# A nanobody against rubrerythrin

The starting design is a nanobody (VHH), modelled against a mostly helical patch of rubrerythrin from Bacillota. Every structure and binding outcome here is computed, and none is measured in an experiment.

Target sequence: MFQYQSSEKYNNCFDNKFCSNVQIPSLPLKGPKSFDQILRYIHKSIEDEANAADFYRRLLKEAPNKLHCEFIQHAYEDELEHLQIFTKLYQYYTDCDPNYCVAPVTLPCYKEALMMALIGELNTVEAYRNVQLSTMDQVIIDTFYMIMVDEQGHATMFSTLYNSIPCK

Starting nanobody: QVQLVESGGGLVQAGGSLRLSCGASGTTFSRYRFGWYRQASGKQRELVASISSAGDTLYADSVKGRFTISRDNAKNTVYLQMNSLKPEDTAVYYCKASLLLRFELFDYWGQGTQVTVSS

Folding the sequences together gives this model.
């Protein structure tokens, strides 16, 4: 039997205690704990999708070439579809139309806007995953899973676009 | 398609109790969300209580703590236990079955049952 030593030659900041004393952190489910909280998250998701759609609509006008146009257009169209889907989900459970406003964020320079989009999509993936893990309602689980997969795809597209812009 | 038949309505004195039943016929009872709605004379129909396919419940503020919605998937029946009834609970009570399929809403209504609460 042998033990793996990660950095004996460099005498780095890690010591042997790191590997032997690592505690696995408790990873509780993060997200809504009750059905009322899930409904609030559905409504928040409507707001977030509407705001994302507005952001991407404005970002599309700054696209420098066809690849950027195609990726941003795709994300924009997906966000409009997601907005419709979450609206139907809200109506299904509450018999009410959602009441929300678009709260536009000032669009920074194009490259910074791509990074904002990437971070927003990654945070959204995690938020939607947490809602899925917080319920046994299969309609809610499937809806958030389907949309989360799209949001991960958007994160991939924005990462690609960001890295396609030369450094300066 | 689902057909809904309500029963259990009637006249009751204030403070009394009634149990409404909604029998459902057709396929796939367990996939439906069910709701009890009421419409008092001259007023809009309002949600009283609902129960999802997963058993999650919602109640109007005016009935919380007094009414309990439940479902029995084996009997294809939804119940509304109404306790501590008040004259303002007087209305026609409707059962609704709702299905969300490929993000299209399909609603089915019963014919209604009258509940009258006398003072």
């Amino acid at each position: 039997m042998f033990q793996y030593q990660s950095s004996e030659k460099y005498n780095n900041c890690f010591d042997n205690k790191f590997c032997s004393n690592v505690q696995i952190p408790s990873l509780p489910l993060k997200g809504p704990k009750s059905f009322d909280q899930i409904l609030r998250y559905i409504h928040k998701s409507i707001e977030d999708e509407a705001n994302a759609a507005d952001f991407y609509r404005r970002l599309l006008k700054e696209a420098p070439n066809k690849l950027h146009c195609e990726f941003i257009q795709h994300a924009y169209e997906d966000e409009l579809e997601h907005l419709q889907i979450f609206t139907k989900l809200y109506q299904y459970y509450t018999d009410c139309d959602p009441n929300y406003c678009v709260a536009p964020v000032t669009l920074p320079c194009y490259k910074e806007a791509l990074m904002m989009a990437l971070i927003g999509e990654l945070n959204t993936v995690e938020a939607y995953r947490n809602v899925q893990l917080s319920t046994m309602d299969q309609v809610i689980i499937d809806t958030f899973y389907m949309i989360m997969v799209d949001e991960q795809g958007h994160a991939t597209m924005f990462s690609t676009l960001y890295n396609s812009i030369p450094c300066k | 398609q689902v057909q809904l038949v309500e029963s259990g309505g009637g006249l009751v004195q204030a403070g009394g109790s009634l149990r409404l039943s909604c029998g459902a016929s057709g396929t796939t009872f367990s996939r439906y969300r069910f709701g009890w709605y009421r419409q008092a004379s001259g007023k809009q129909r309002e949600l009283v209580a609902s129960i999802s396919s997963a058993g999650d419940t919602l109640y109007a503020d005016s009935v919380k703590g007094r009414f309990t919605i439940s479902r029995d998937n084996a009997k294809n029946t939804v119940y509304l236990q109404m306790n501590s009834l008040k004259p303002e609970d007087t209305a026609v009570y409707y059962c609704k079955a709702s299905l969300l399929l490929r993000f299209e809403l399909f609603d089915y209504w019963g014919q209604g049952t009258q509940v009258t609460v006398s003072s």

Residues are numbered sequentially along each chain, without an antibody numbering scheme. In the nanobody's CDR1, Arg33 lies against target Tyr92 and Tyr93 and hydrogen-bonds to their backbone. Target Asp95 forms salt bridges with the nanobody's Arg33 and Lys96 and a hydrogen bond with its framework Tyr37. CDR2 covers target Phe35, Leu39 and Asp137, while CDR3 rests on target Tyr92 and the largely nonpolar patch of Ile85, Leu89, Thr143 and Met146.

Each step mutates the running best nanobody, initially the starting design, and is compared with it.

## The loops around target Phe35 and Tyr92

What happens with asparagine in place of Thr57, valine in place of Leu58 and lysine in place of Leu99?

Prediction: A loss, and the variant has no reliable pose. In CDR2, Leu58 packs against target Phe35 and Leu39, which a shorter valine may struggle to reach. Thr57 and CDR3's Leu99 only graze the target, but their share of the loss is unknown.

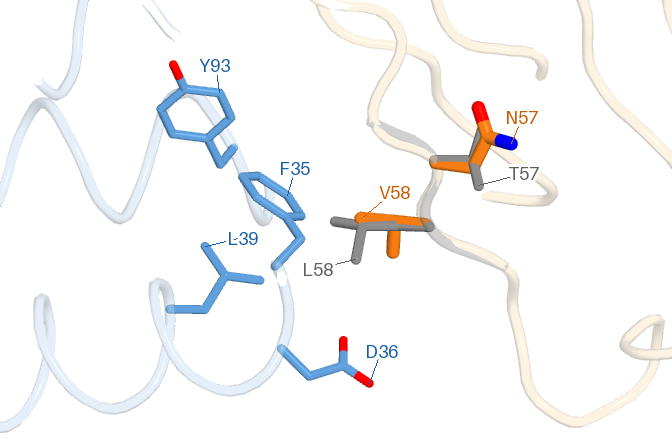
Valine in place of Leu58 and asparagine in place of Thr57, overlaid on the earlier pose near target Phe35 and Leu39, with old side chains gray, new ones orange and target residues blue. Only one of the repeated predictions is pictured each time, with dashes for its possible hydrogen bonds; only those that persist from model to model count as bonds in the text.

How does the design fare with tyrosine in place of Arg33, asparagine in place of Asp56 and serine in place of Thr57?

Prediction: The loss is large, and the model cannot place the nanobody with confidence. Tyrosine cannot reproduce Arg33's salt bridge to target Asp95 and may fit poorly there, though the CDR2 mutations beside target Phe35 could also contribute.

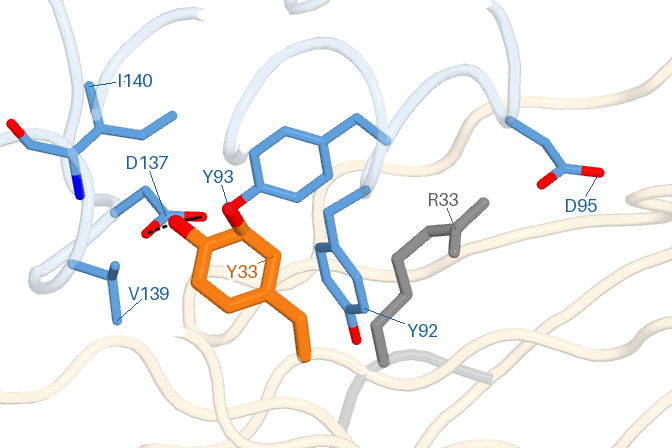
Tyrosine in place of Arg33, near target Tyr92, Tyr93 and Asp95.

What about histidine in place of Arg33 and isoleucine in place of Phe103?

Prediction: Essentially no change, so neither is kept. His33 still hydrogen-bonds to the backbone of target Tyr92 but has no salt bridge. In CDR3, Ile103 retains target Ile85 and gives up Thr143 and Met146. A new salt bridge from the nanobody's Arg102 to target Glu81 may compensate.

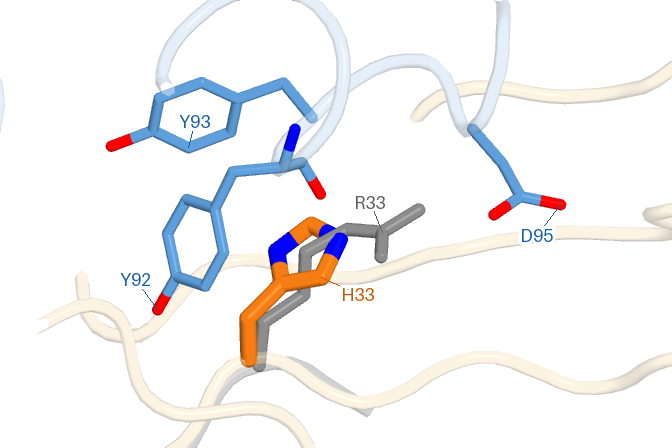
Histidine in place of Arg33, beside target Tyr92, Tyr93 and Asp95.

What follows from arginine in place of Asp56 and alanine in place of Leu99?

Prediction: A large loss, with no dependable pose. Asp56 packs on target Phe35 near the like-charged Asp137, so reversing its charge looks attractive. Arginine may be too bulky, however, or Leu99 may support CDR3 despite scarcely touching the target.

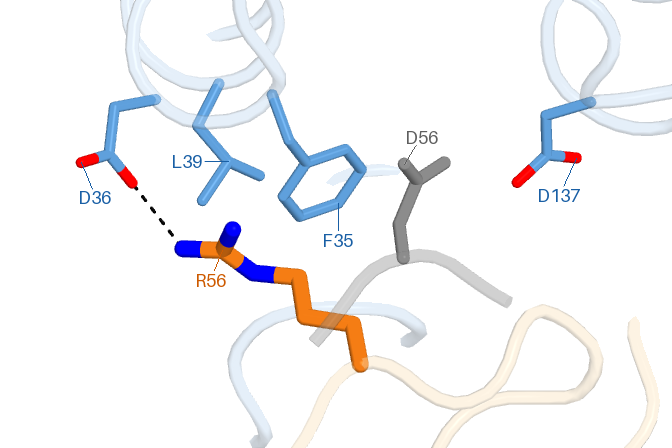
Arginine in place of Asp56, near target Phe35 and Asp137.

What does lysine in place of Arg33 do alone?

Prediction: It brings a gain and becomes the running best. Lys33 keeps the packing and backbone hydrogen bond with target Tyr92, while the contacts with Tyr93 and Asp95 drop out. The slimmer side chain may fit more easily, but the contacts do not explain the gain.

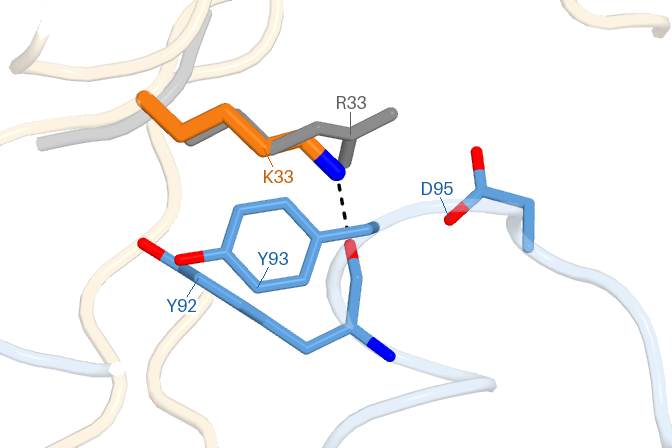
Lysine in place of Arg33, beside target Tyr92, Tyr93 and Asp95.

## CDR3 and its neighbors along the target helices

What comes of tryptophan in place of both Ser98 and Leu100?

Prediction: A large loss, leaving the pose uncertain. Both original residues lie against target Tyr92, and Ser98 also hydrogen-bonds to it through the backbone. The big indole rings probably crowd this close fit.

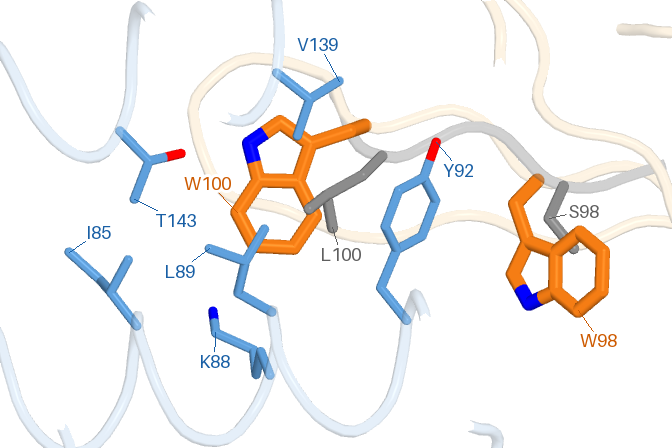
Tryptophan in place of Ser98 and Leu100, around target Leu89 and Tyr92.

How about valine in place of Ser98, tyrosine in place of Leu99 and tryptophan in place of Phe103?

Prediction: Together they give a loss. Val98 still touches target Tyr92 but lacks the backbone hydrogen bond, and Tyr99 makes no lasting contact. Trp103 gains a hydrogen bond to target Thr143 while losing Phe103's backbone bond to Lys88. The weakened backbone bonding may matter.

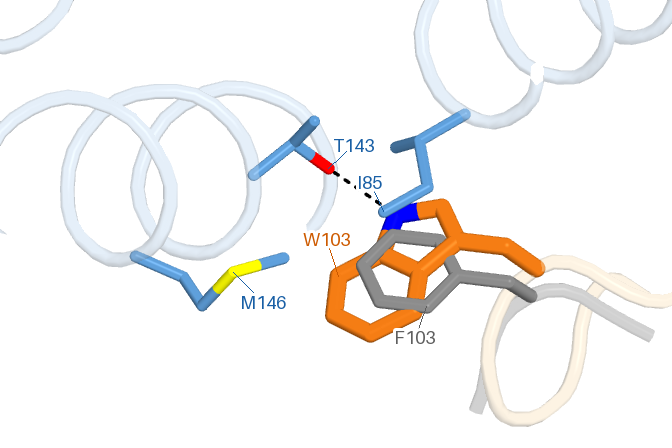
Tryptophan in place of Phe103, against target Ile85, Thr143 and Met146.

What is the effect of asparagine in place of Arg31 and tyrosine in place of Phe103?

Prediction: A gain, and both are carried forward. Tyr103 preserves the ring's packing on target Ile85, Thr143 and Met146 and hydrogen-bonds to Thr143, though the backbone bond to Lys88 goes. CDR1's Asn31 brushes target Tyr92, where Arg31 has no steady contact, and Lys33 now pairs with target Asp95. This step cannot divide the credit.

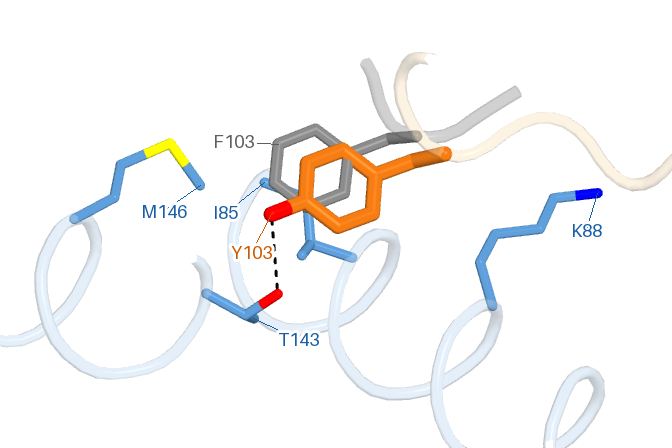
Tyrosine in place of Phe103, among target Ile85, Lys88, Thr143 and Met146.

What happens with aspartate in place of Asn31, threonine in place of Ser52 and isoleucine in place of Leu105?

Prediction: The combination gains and is the new running best. In CDR2, Thr52 packs on target Phe35 and Tyr93, where serine only skims Tyr93 and Asp137, so its added methyl plausibly fills a gap. Ile105 keeps leucine's contacts with target Gln91 and Tyr92, and Asp31 has no stable partner. Ser98 recovers its backbone bond to target Tyr92, while Leu100 leaves target Leu89.

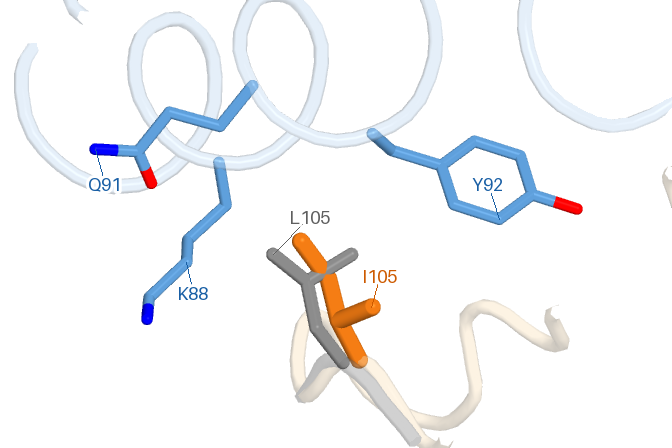
Isoleucine in place of Leu105, beside target Gln91 and Tyr92.

What does proline in place of Leu100 do?

Prediction: It causes a large loss. Pro100 still meets target Tyr92 and adds Val139, but the nanobody's Lys96, Ser98 and Tyr103 lose their polar links to target Asp95, Tyr92 and Thr143, respectively. Proline restricts the backbone and probably reshapes CDR3.

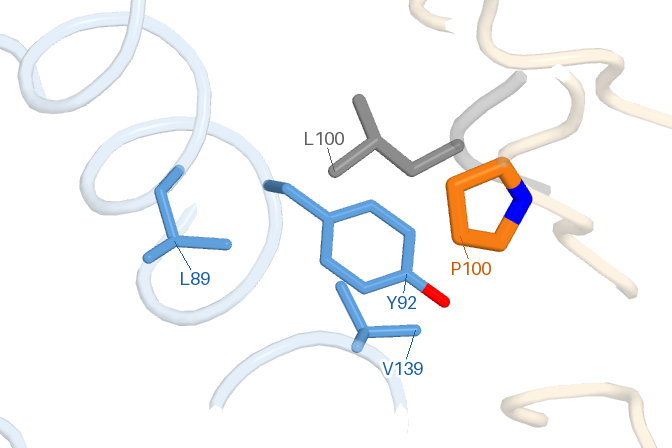
Proline in place of Leu100, near target Leu89, Tyr92 and Val139.

## CDR2 and the surrounding contacts

How does valine in place of Ala54 compare?

Prediction: About level, and it is not adopted here. Either residue rests against target Asp137, so the larger side chain finds no new partner.

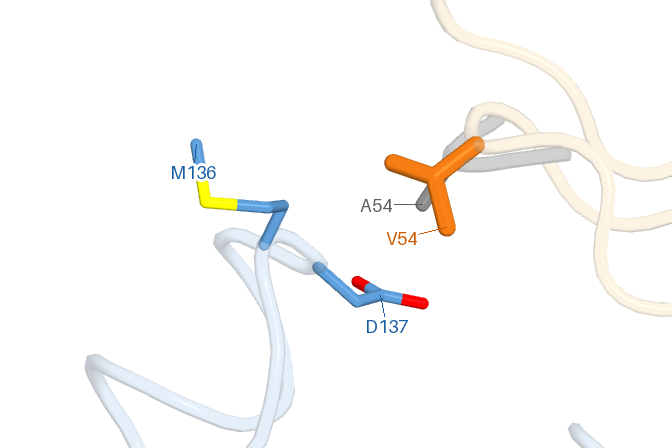
Valine in place of Ala54, beside target Met136 and Asp137.

What follows from isoleucine in place of Lys33 and aspartate in place of Leu58?

Prediction: A large loss, without a trustworthy pose. Isoleucine's side chain cannot make lysine's hydrogen bond to the backbone of target Tyr92, and aspartate brings a charge to the nonpolar target Phe35 and Leu39. Either could be responsible.

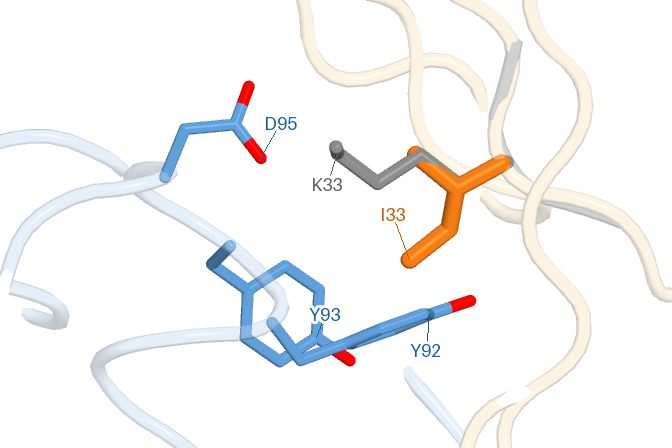
Isoleucine in place of Lys33, overlaid on the earlier pose near target Tyr92, Tyr93 and Asp95.

What about glutamate in place of Asp56, lysine in place of Thr57 and phenylalanine in place of Tyr103?

Prediction: The result is a loss. Both CDR2 positions keep their contact with target Phe35, and Glu56 avoids the close approach to target Asp137. Phe103, however, neither packs on nor hydrogen-bonds to target Thr143, a plausible cost.

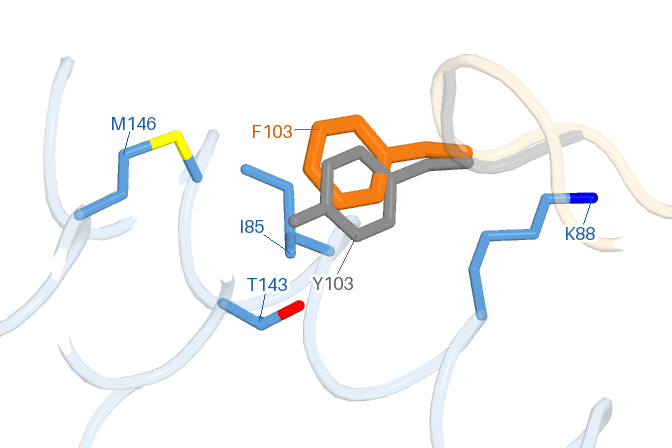
Phenylalanine in place of Tyr103, near target Ile85, Thr143 and Met146.

What comes of arginine in place of Thr52 and tyrosine in place of Ser98?

Prediction: A large loss, and no convincing pose emerges. Thr52 fits against target Phe35 and Tyr93, and Ser98 against target Tyr92. Both replacements are much bigger and may hold the surfaces apart.

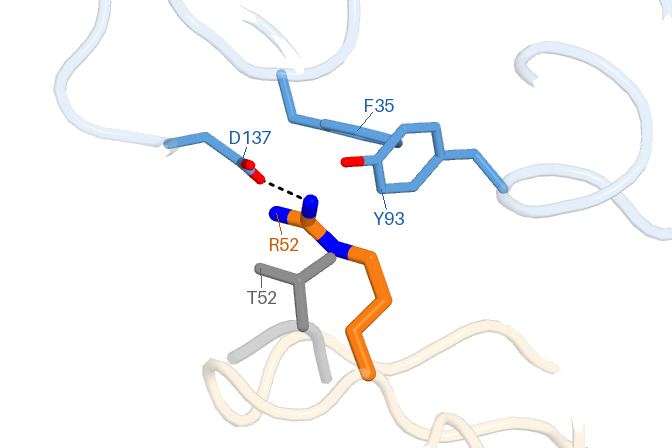
Arginine in place of Thr52, near target Phe35, Tyr93 and Asp137.

What happens when valine in place of Ala54 is paired with serine in place of Arg102?

Prediction: A gain, making this the running best. Val54 again lies on target Asp137, and neither residue at CDR3 position 102 holds a steady contact. Since valine alone is neutral, Ser102 probably matters, by itself or with valine, although the contacts do not show why.

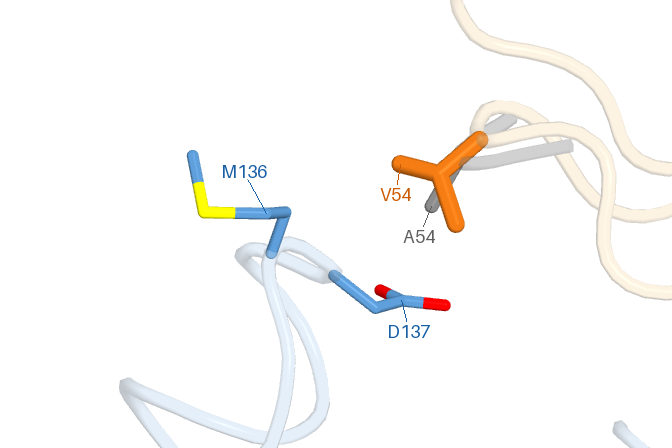
Valine in place of Ala54, next to target Met136 and Asp137.

## The patch around target Thr143

What does phenylalanine in place of Tyr103 do alone?

Prediction: A loss. The ring still packs on target Ile85, Thr143 and Met146, but the hydrogen bond to Thr143 disappears. This isolates tyrosine's hydroxyl and suggests that its bond is useful.

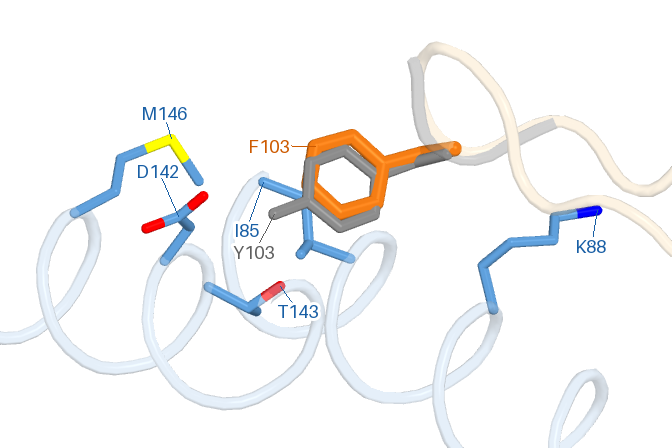
Phenylalanine in place of Tyr103, among target Ile85, Thr143 and Met146.

And glutamine in place of Tyr103?

Prediction: This too gives a loss. Gln103 touches only target Ile85, and new packing between the nanobody's Ile105 and target Lys88 does not make up the difference. A flexible polar side chain seems a poor substitute for a ring that spans the patch and positions a hydroxyl.

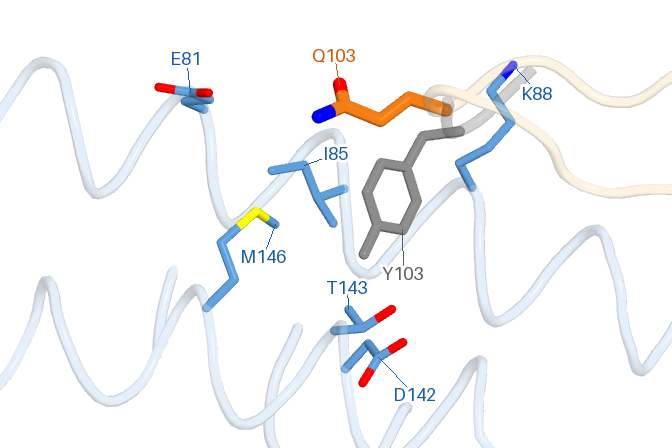
Glutamine in place of Tyr103, near target Ile85, Lys88, Thr143 and Met146.

How does the design fare with lysine in place of Thr52 and serine in place of Tyr103?

Prediction: The loss is large, and the pose is unresolved. Lysine puts a long, charged chain against target Phe35 and Tyr93, while serine is probably too short to span target Ile85, Thr143 and Met146. Their separate effects are unknown.

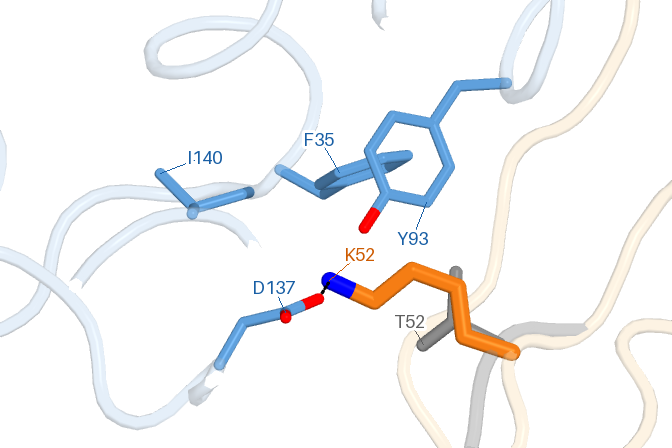
Lysine in place of Thr52, near target Phe35, Tyr93 and Asp137.

## What the target wants

The best design overall carries Asp31, Lys33, Thr52, Val54, Ser102, Tyr103 and Ile105. It shows a large predicted gain over the start, with a confidently modelled interface.

Final nanobody: QVQLVESGGGLVQAGGSLRLSCGASGTTFSDYKFGWYRQASGKQRELVASITSVGDTLYADSVKGRFTISRDNAKNTVYLQMNSLKPEDTAVYYCKASLLLSYEIFDYWGQGTQVTVSS

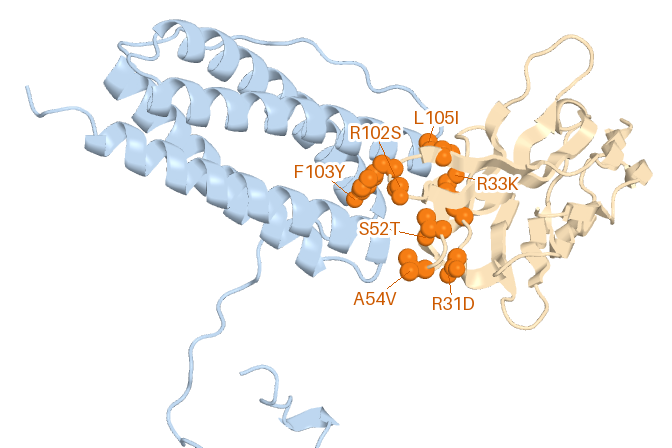
The final complex, with the target pale blue, the nanobody pale orange and side chains that differ from the start as orange spheres.

The predictions favor a close fit around target Tyr92: lysine at binder position 33 to bond with its backbone, a small serine at 98, and aliphatic side chains at 100 and 105. Target Asp95 is met by the binder's Lys33, Lys96 and Tyr37, though the last two are never varied.

On the target's Phe35 side, the favored designs have a compact threonine at binder position 52 and a nonpolar leucine at 58. At binder position 103, tyrosine is preferred, with a ring to cover target Ile85, Thr143 and Met146 and a hydroxyl to bond with Thr143. Serine at binder position 102 appears helpful without touching the target.

The predictions argue against proline at binder position 100 and against phenylalanine or glutamine in place of Tyr103. They also disfavor long, charged residues at 52, large rings at 98 or 100, and shorter or charged residues at 58, although those warnings rest on mutations tested only in combination.